# Nanobody substitutions against a Thiotrichales DUF1877 family protein

Target, a DUF1877 family protein from Thiotrichales: MSLGGDFYALSDQQLEDLLDGALGLAFLYNELDERPRECYSGAEQAWYELTQILGSAMSDYSEQTDAIPEMSQYTWANDVPRLAAELAQMDEADIESRYNSDEMETDLATLKGYIQAVVSFYQRAAQKGDAVLFRVT

Starting nanobody: QVQLQESGGGLVQPGGSLRLSCIASGRTSRIYVMGWFRQVPGKERTFVSGIYWLNGSAYYVNSVKGRFTISRDRAKNTVYLQMNSLKPEDTAVYYCAAKDYRTGATYWGQGTQVTVSS

Modelled complex:
Amino acid sequence: MSLGGDFYALSDQQLEDLLDGALGLAFLYNELDERPRECYSGAEQAWYELTQILGSAMSDYSEQTDAIPEMSQYTWANDVPRLAAELAQMDEADIESRYNSDEMETDLATLKGYIQAVVSFYQRAAQKGDAVLFRVT
Amino acid sequence: QVQLQESGGGLVQPGGSLRLSCIASGRTSRIYVMGWFRQVPGKERTFVSGIYWLNGSAYYVNSVKGRFTISRDRAKNTVYLQMNSLKPEDTAVYYCAAKDYRTGATYWGQGTQVTVSS
Repeated sequence: MSLGGDFYALSDQQLEDLLDGALGLAFLYNELDERPRECYSGAEQAWYELTQILGSAMSDYSEQTDAIPEMSQYTWANDVPRLAAELAQMDEADIESRYNSDEMETDLATLKGYIQAVVSFYQRAAQKGDAVLFRVT
Repeated sequence: QVQLQESGGGLVQPGGSLRLSCIASGRTSRIYVMGWFRQVPGKERTFVSGIYWLNGSAYYVNSVKGRFTISRDRAKNTVYLQMNSLKPEDTAVYYCAAKDYRTGATYWGQGTQVTVSS
């Protein structure tokens, strides 16, 4: 039994529909014809450690909700480019300073790979005009 | 590997207030959310309130919204539940809970009794 954290690129309208209940979790599970443009779930058990390294940029540009269980946060399409730009400014020294070997179980090299994948995900979402939803499963 | 210790329960009159505390120790780096459940004898534990550790987002069961406030102090590995406008139906054993971000397992405290009675 393990938790994961998933990133979804989707339209603002799809995000609104998730928030008000017009779309359910079947949409996120790709069980409908309508689906998110993209999903990233590669961090697996490291999702929390990843979010700690992504840092205040996530909280500064994301809103929290309990309308999409569990522990969901989202960024509207209009704010995604700014978040993507801030994440892209994070260099290796920033990542290393945020890495806590006493508390984090995933090794730094592996986390760097996950961070690069998420940074690229946000860049693609920004270019496509998408919102982003992060959801703990 | 995570131990939770509750405190702050007691006897209070209807309309009164209590503040519960829960200190986490051990492998606290595993915790991503903490919260409170309550149990009346003969019934299952039910959710009361939770707070996400990293960003502080709080959530509540409808029956306590507006009356209870959850908060946390990350430096002390402690969560609090401020309970205002207490009613007799709030009488229960209150359990602190925490969830492990890697396994999803829930850790429980031993509980603290809250009794609302005139």

The target site combines a hydrophobic patch (Leu3, Trp47, Tyr48, Met71) with acidic residues, including Glu49, Glu103 and Glu105. The binder's Tyr32, Tyr52, Leu54 and Tyr101 lie against the patch, while its Arg27, Arg30 and Arg102 form salt bridges to target Glu105. Numbering is sequential along each chain and follows no antibody scheme.

All structures and binding outcomes here are computed, not measured. Each mutant is built on and compared with the parent, the best design up to that point.

## 1. Arg102 to Thr

With Arg102 changed to Thr in CDR3, the binder is predicted to associate less readily than the parent. The arginine forms salt bridges to target Glu49 and Glu105, hydrogen bonds to Gln45 and Thr106, and rests against Gln45 and Glu105. The mutant has no reliable modelled placement, but threonine is probably too short to cover this surface.

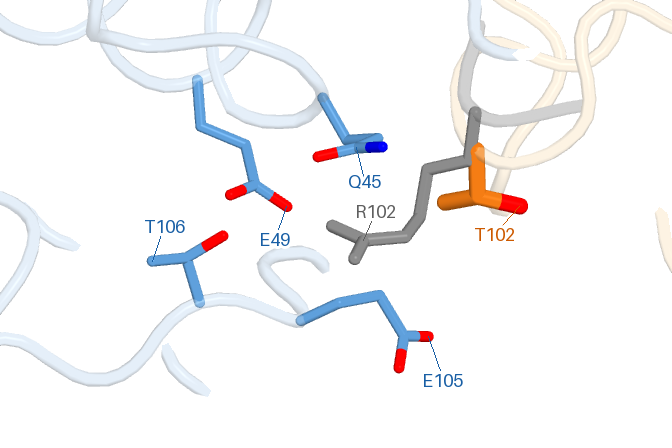
Binder Arg102 (gray) to Thr (orange), with target Gln45, Glu49, Glu105 and Thr106 in blue. Only one of the repeated predictions is pictured each time, with dashes for its possible hydrogen bonds; the text counts only contacts that most of the models share.

## 2. Arg102 to Ser

When introduced into the binder, Arg102 to Ser impairs predicted binding. Its position on the target is uncertain, so no new contacts can be assigned. Like threonine, serine can form hydrogen bonds but presumably lacks the reach to lie along target Gln45 and Glu105.

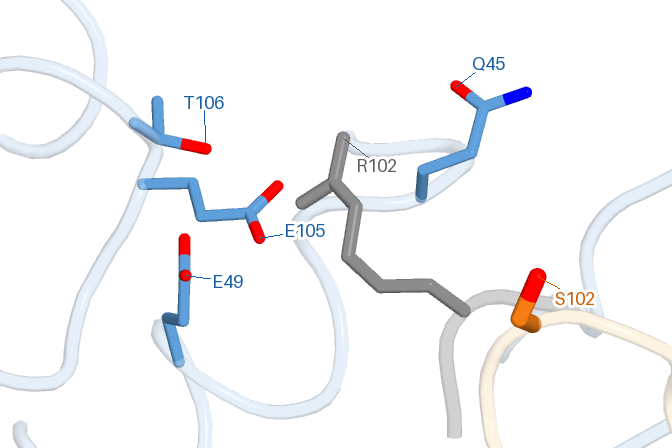
Binder Arg102 to Ser, beside target Gln45, Glu49, Glu105 and Thr106.

## 3. Leu54 to Met

Leu54 to Met, in CDR2, is roughly neutral for modelled binding and is not kept. Both side chains rest on target Tyr48 and Gln52, suggesting that either hydrophobic shape serves. An added contact between binder Tyr59 and target Asp66 brings no evident benefit.

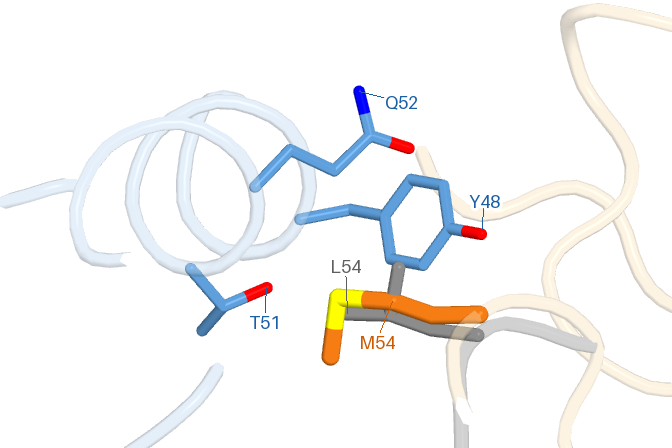
Binder Leu54 to Met, with target Tyr48, Thr51 and Gln52.

## 4. Ser29 to Tyr

Incorporating Ser29 to Tyr in CDR1 is expected to boost affinity. Serine touches only target Glu103. Tyrosine keeps that contact and extends to Glu105, both leaning on it and hydrogen bonding to it. A broad ring with a polar tip seems to suit this acidic loop, and the mutant becomes the parent.

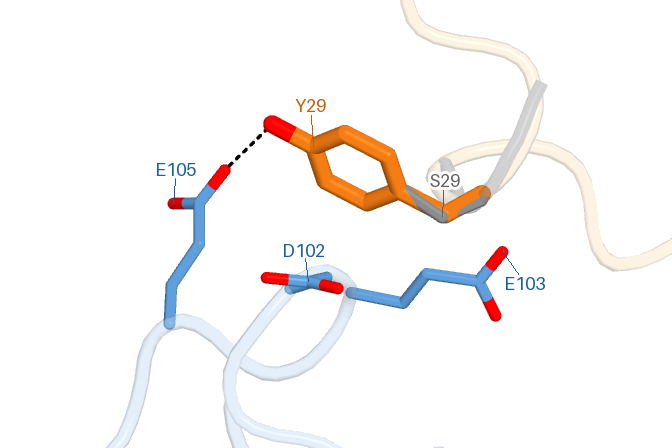
Binder Ser29 to Tyr, near target Asp102, Glu103 and Glu105.

## 5. Tyr29 to Arg, Ser57 to Arg, Arg102 to Lys

The mutant combining Tyr29 to Arg, Ser57 to Arg and Arg102 to Lys is predicted to associate far less readily than the parent. In the parent, Tyr29 and Arg102 both engage target Glu105, Arg102 also shares a backbone hydrogen bond with target Leu3, and Ser57 in CDR2 grazes target Gln64. The mutant cannot be placed reliably. No single substitution can be blamed, but positive charge alone appears insufficient at this acidic site.

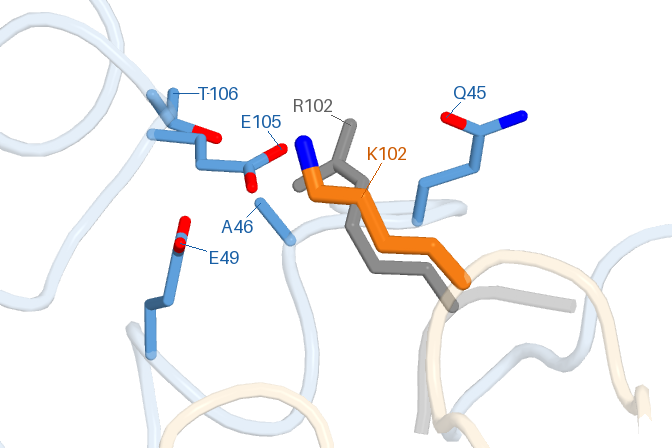
Binder Arg102 to Lys, with target Gln45, Ala46, Glu49, Glu105 and Thr106.

## 6. Tyr52 to Lys

Introduced into CDR2, Tyr52 to Lys weakens predicted binding. Lysine retains tyrosine's contact with target Met71 and adds a hydrogen bond to Gln64, so the contacts alone do not explain the loss. An aromatic face may fit against methionine better than a flexible, charged chain does.

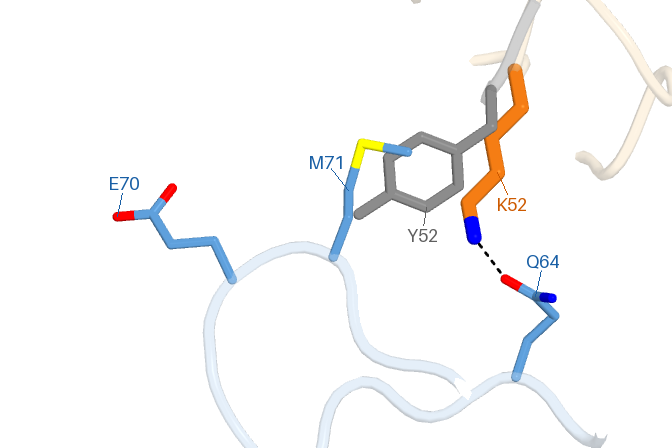
Binder Tyr52 to Lys, beside target Gln64, Glu70 and Met71.

## 7. Ile31 to Trp

Ile31 to Trp, in CDR1, is strongly unfavorable for computed binding. Isoleucine only brushes target Tyr48, so lost contact hardly explains why the mutant has no dependable bound arrangement. The bulky indole might disturb the loop that presents binder Tyr29 and Tyr32.

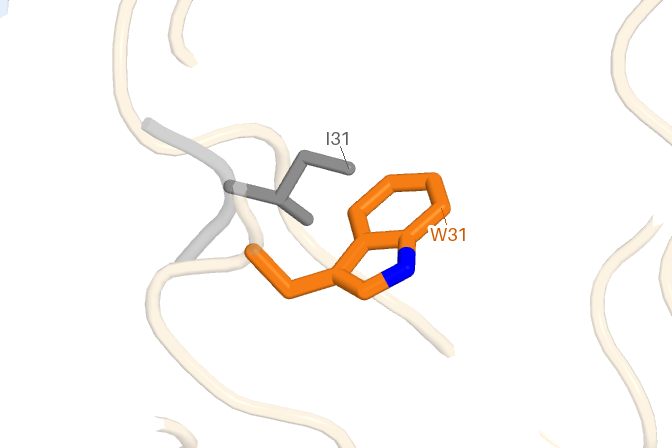
Binder Ile31 to Trp, with no target residue near enough to draw.

## 8. Tyr32 to Ser

Incorporating Tyr32 to Ser is expected to reduce affinity sharply. In the parent, this CDR1 tyrosine sits against target Leu3, Trp47, Tyr48 and Met71 and hydrogen bonds to Glu70. The mutant yields no trustworthy complex, plausibly because a small polar side chain leaves the hydrophobic patch uncovered.

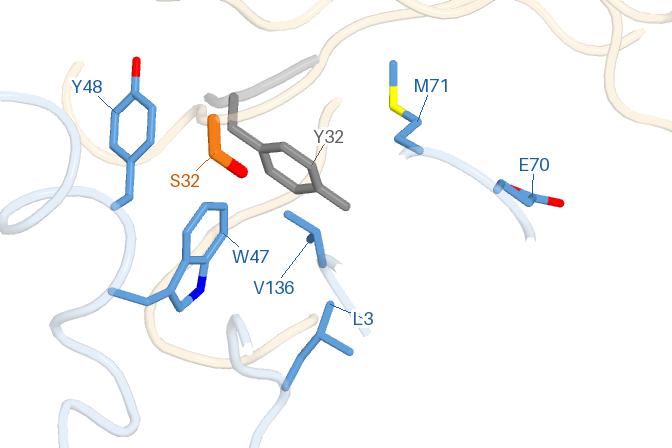
Binder Tyr32 to Ser, among target Leu3, Trp47, Tyr48, Glu70 and Met71.

## 9. Ile31 to Leu, Tyr52 to Arg, Arg102 to Ser

With Ile31 to Leu, Tyr52 to Arg and Arg102 to Ser together, the binder is predicted to associate much less readily. The replaced residues respectively skim target Tyr48, contact Met71 and engage the surface around Gln45 and Glu105. The new contacts are unresolved. Ser102 is unfavorable alone in mutant 2 and probably contributes, but the shares cannot be separated.

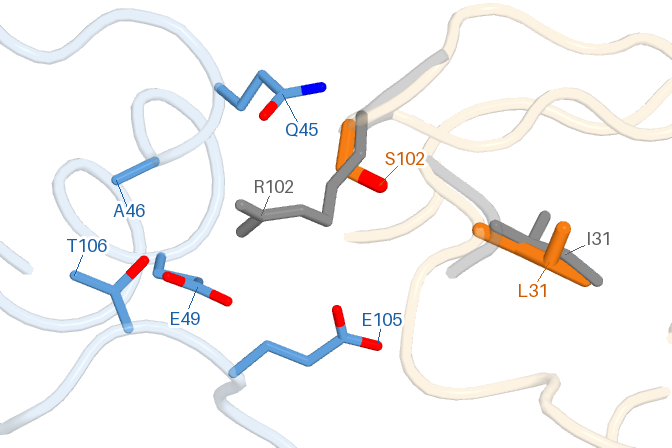
Binder Arg102 to Ser and Ile31 to Leu, overlaid on the earlier design's pose, with target Gln45, Glu49, Glu105 and Thr106.

## 10. Arg102 to Thr

When introduced into the parent carrying Tyr29, Arg102 to Thr severely impairs predicted binding. As in mutant 1, a short side chain replaces one spanning target Gln45, Glu49, Glu105 and Thr106, and no convincing placement emerges. The bond from binder Tyr29 to target Glu105 apparently cannot compensate.

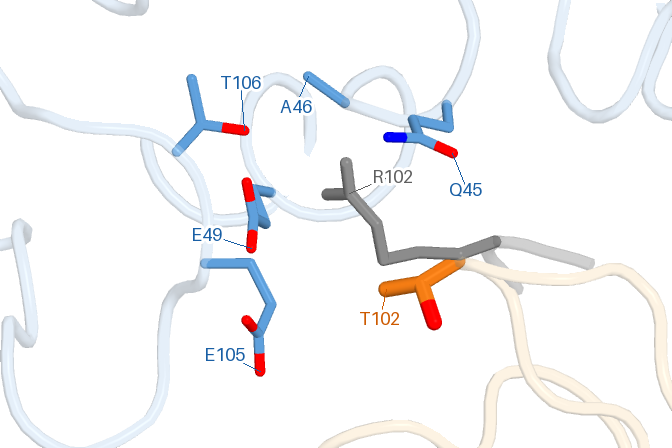
Binder Arg102 to Thr, near target Gln45, Ala46, Glu49, Glu105 and Thr106.

## 11. Tyr32 to Arg, Leu54 to Tyr, Arg102 to Gly

The combination of Tyr32 to Arg, Leu54 to Tyr and Arg102 to Gly is computed to be highly unfavorable. It swaps the ring on the hydrophobic patch for a charge, enlarges the residue beside target Tyr48 and Gln52, and removes the side chain along Gln45 and Glu105. The bound geometry is uncertain. Earlier mutants cast suspicion on binder positions 32 and 102, while the effect of Tyr54 is unknown.

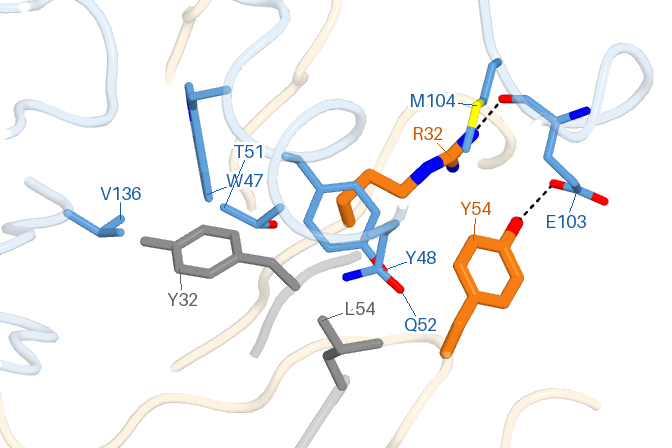
Binder Tyr32 to Arg and Leu54 to Tyr, with target residues including Trp47, Tyr48 and Gln52.

## 12. Tyr32 to Phe

Incorporating Tyr32 to Phe is expected to leave affinity about the same, and the parent stays. Phenylalanine loses the hydrogen bond to target Glu70 but still meets Leu3, Trp47, Tyr48 and Met71. Set beside mutant 8, this suggests that the ring matters and the hydroxyl is dispensable.

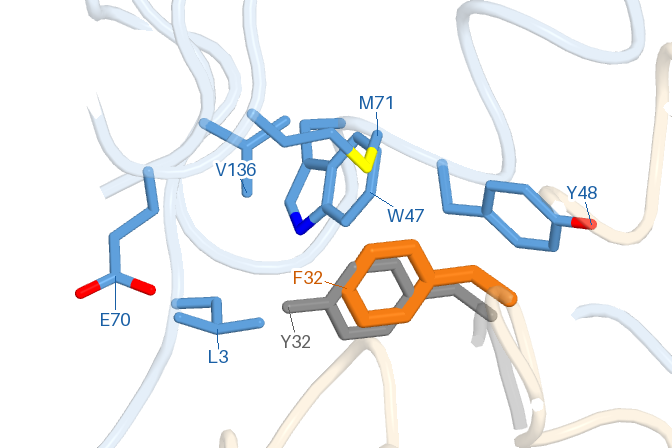
Binder Tyr32 to Phe, among target Leu3, Trp47, Tyr48, Glu70 and Met71.

## 13. Tyr52 to Trp

The Tyr52 to Trp mutant is predicted to associate about as readily as the parent and is not carried forward. The larger ring keeps target Met71 and reaches Phe134 and Val136. Binder Tyr32 trades target Met71 for Val136, while binder Val33 and Tyr59 pick up target Met71 and Thr65, respectively. Another aromatic seems acceptable here, though the rearranged packing gives no net advantage.

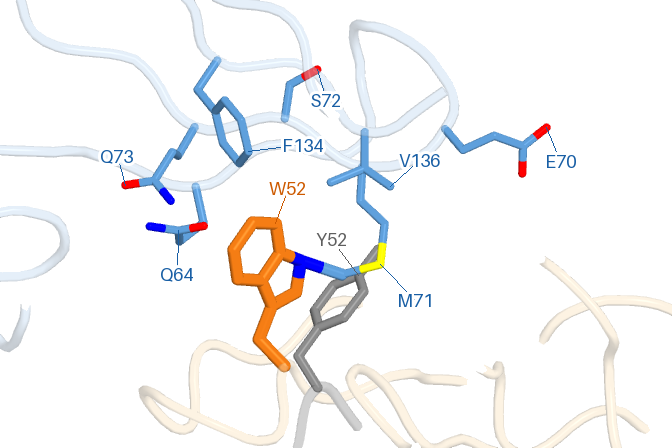
Binder Tyr52 to Trp, with target residues including Gln64, Met71, Phe134 and Val136.

## 14. Arg102 to Trp

When introduced into CDR3, Arg102 to Trp improves predicted binding. Tryptophan preserves the packing against target Gln45 and Glu105 and the backbone hydrogen bond to Gln45. It gives up the salt bridges and the other hydrogen bonds to target Leu3, Gln45 and Thr106, and binder Tyr29 stops leaning on target Glu105.

These losses do not explain a gain. Given the threonine and serine results, a reasonable inference is that covering this surface matters more than pairing charges, and that a rigid indole covers it well. This mutant, with Tyr29 and Trp102, becomes the parent.

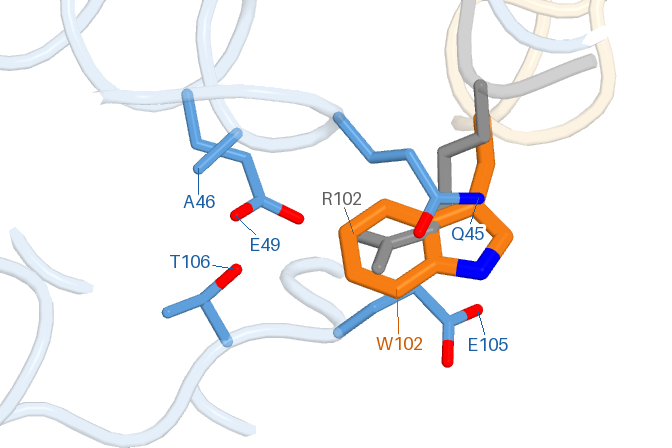
Binder Arg102 to Trp, beside target Gln45, Ala46, Glu49, Glu105 and Thr106.

## 15. Tyr32 to Phe, Asn55 to Gln, Ser57 to Tyr

Together, Tyr32 to Phe, Asn55 to Gln and Ser57 to Tyr are favorable for modelled binding, and all are kept. Phe32 holds the same hydrophobic contacts as tyrosine. In CDR2, Gln55 rests against target Gln64, to which asparagine makes a hydrogen bond. Where Ser57 meets only target Gln64, Tyr57 also covers Thr65 and Asp66 and hydrogen bonds to Asp66.

Binder Tyr52 gains contact with target Gln64, and its hydrogen bond moves from the backbone of target Met71 to that of Thr65. Since Phe32 alone is neutral in an earlier parent, the CDR2 pair is the likelier source of the gain, although neither member is tested separately.

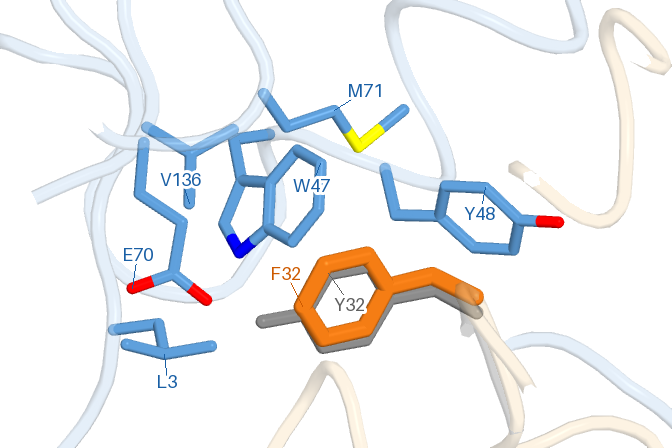
Binder Tyr32 to Phe, with target Leu3, Trp47, Tyr48, Glu70, Met71 and Val136.

## The resulting design and what the target favors

The best design overall is mutant 15: QVQLQESGGGLVQPGGSLRLSCIASGRTYRIFVMGWFRQVPGKERTFVSGIYWLQGYAYYVNSVKGRFTISRDRAKNTVYLQMNSLKPEDTAVYYCAAKDYWTGATYWGQGTQVTVSS

It carries Ser29 to Tyr, Tyr32 to Phe, Asn55 to Gln, Ser57 to Tyr and Arg102 to Trp. Its predicted binding is far better than the starting nanobody's, with moderate confidence in the modelled interface.

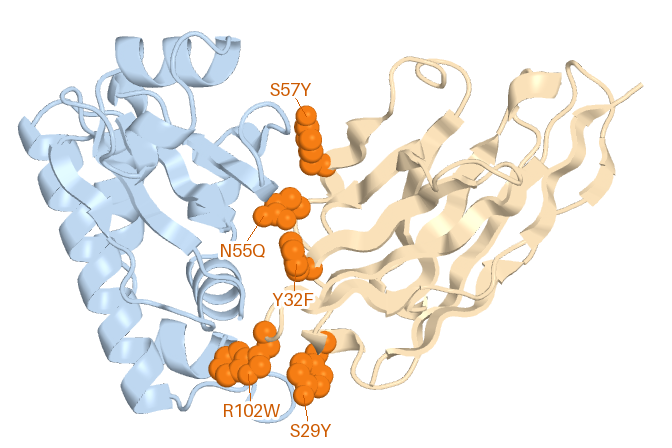
The whole final complex, with the target pale blue, the binder pale orange and the substituted side chains as orange spheres.

The predictions favor aromatic coverage, even beside acidic residues. Binder position 32 needs a ring, Phe or Tyr, on the hydrophobic patch. Position 102 calls for a large side chain along target Gln45 and Glu105, with Trp preferred to Arg. Tyr suits position 29 by the acidic loop, and Tyr or Trp suits position 52 by target Met71. Binder Gln55 and Tyr57, facing target Gln64 to Asp66, are supported only in combination, while position 54 accepts Leu or Met.

Binder Tyr101 also carries the interface, against target Trp47, Tyr48 and Glu49, and binder Arg30 and Lys99 form salt bridges to target Glu105 and Glu70, respectively. Alternatives at these positions are untested.

In the binder, the predictions argue against small side chains at 32 or 102, lysine at 52, tryptophan at 31, and relying on positive charge in place of close packing.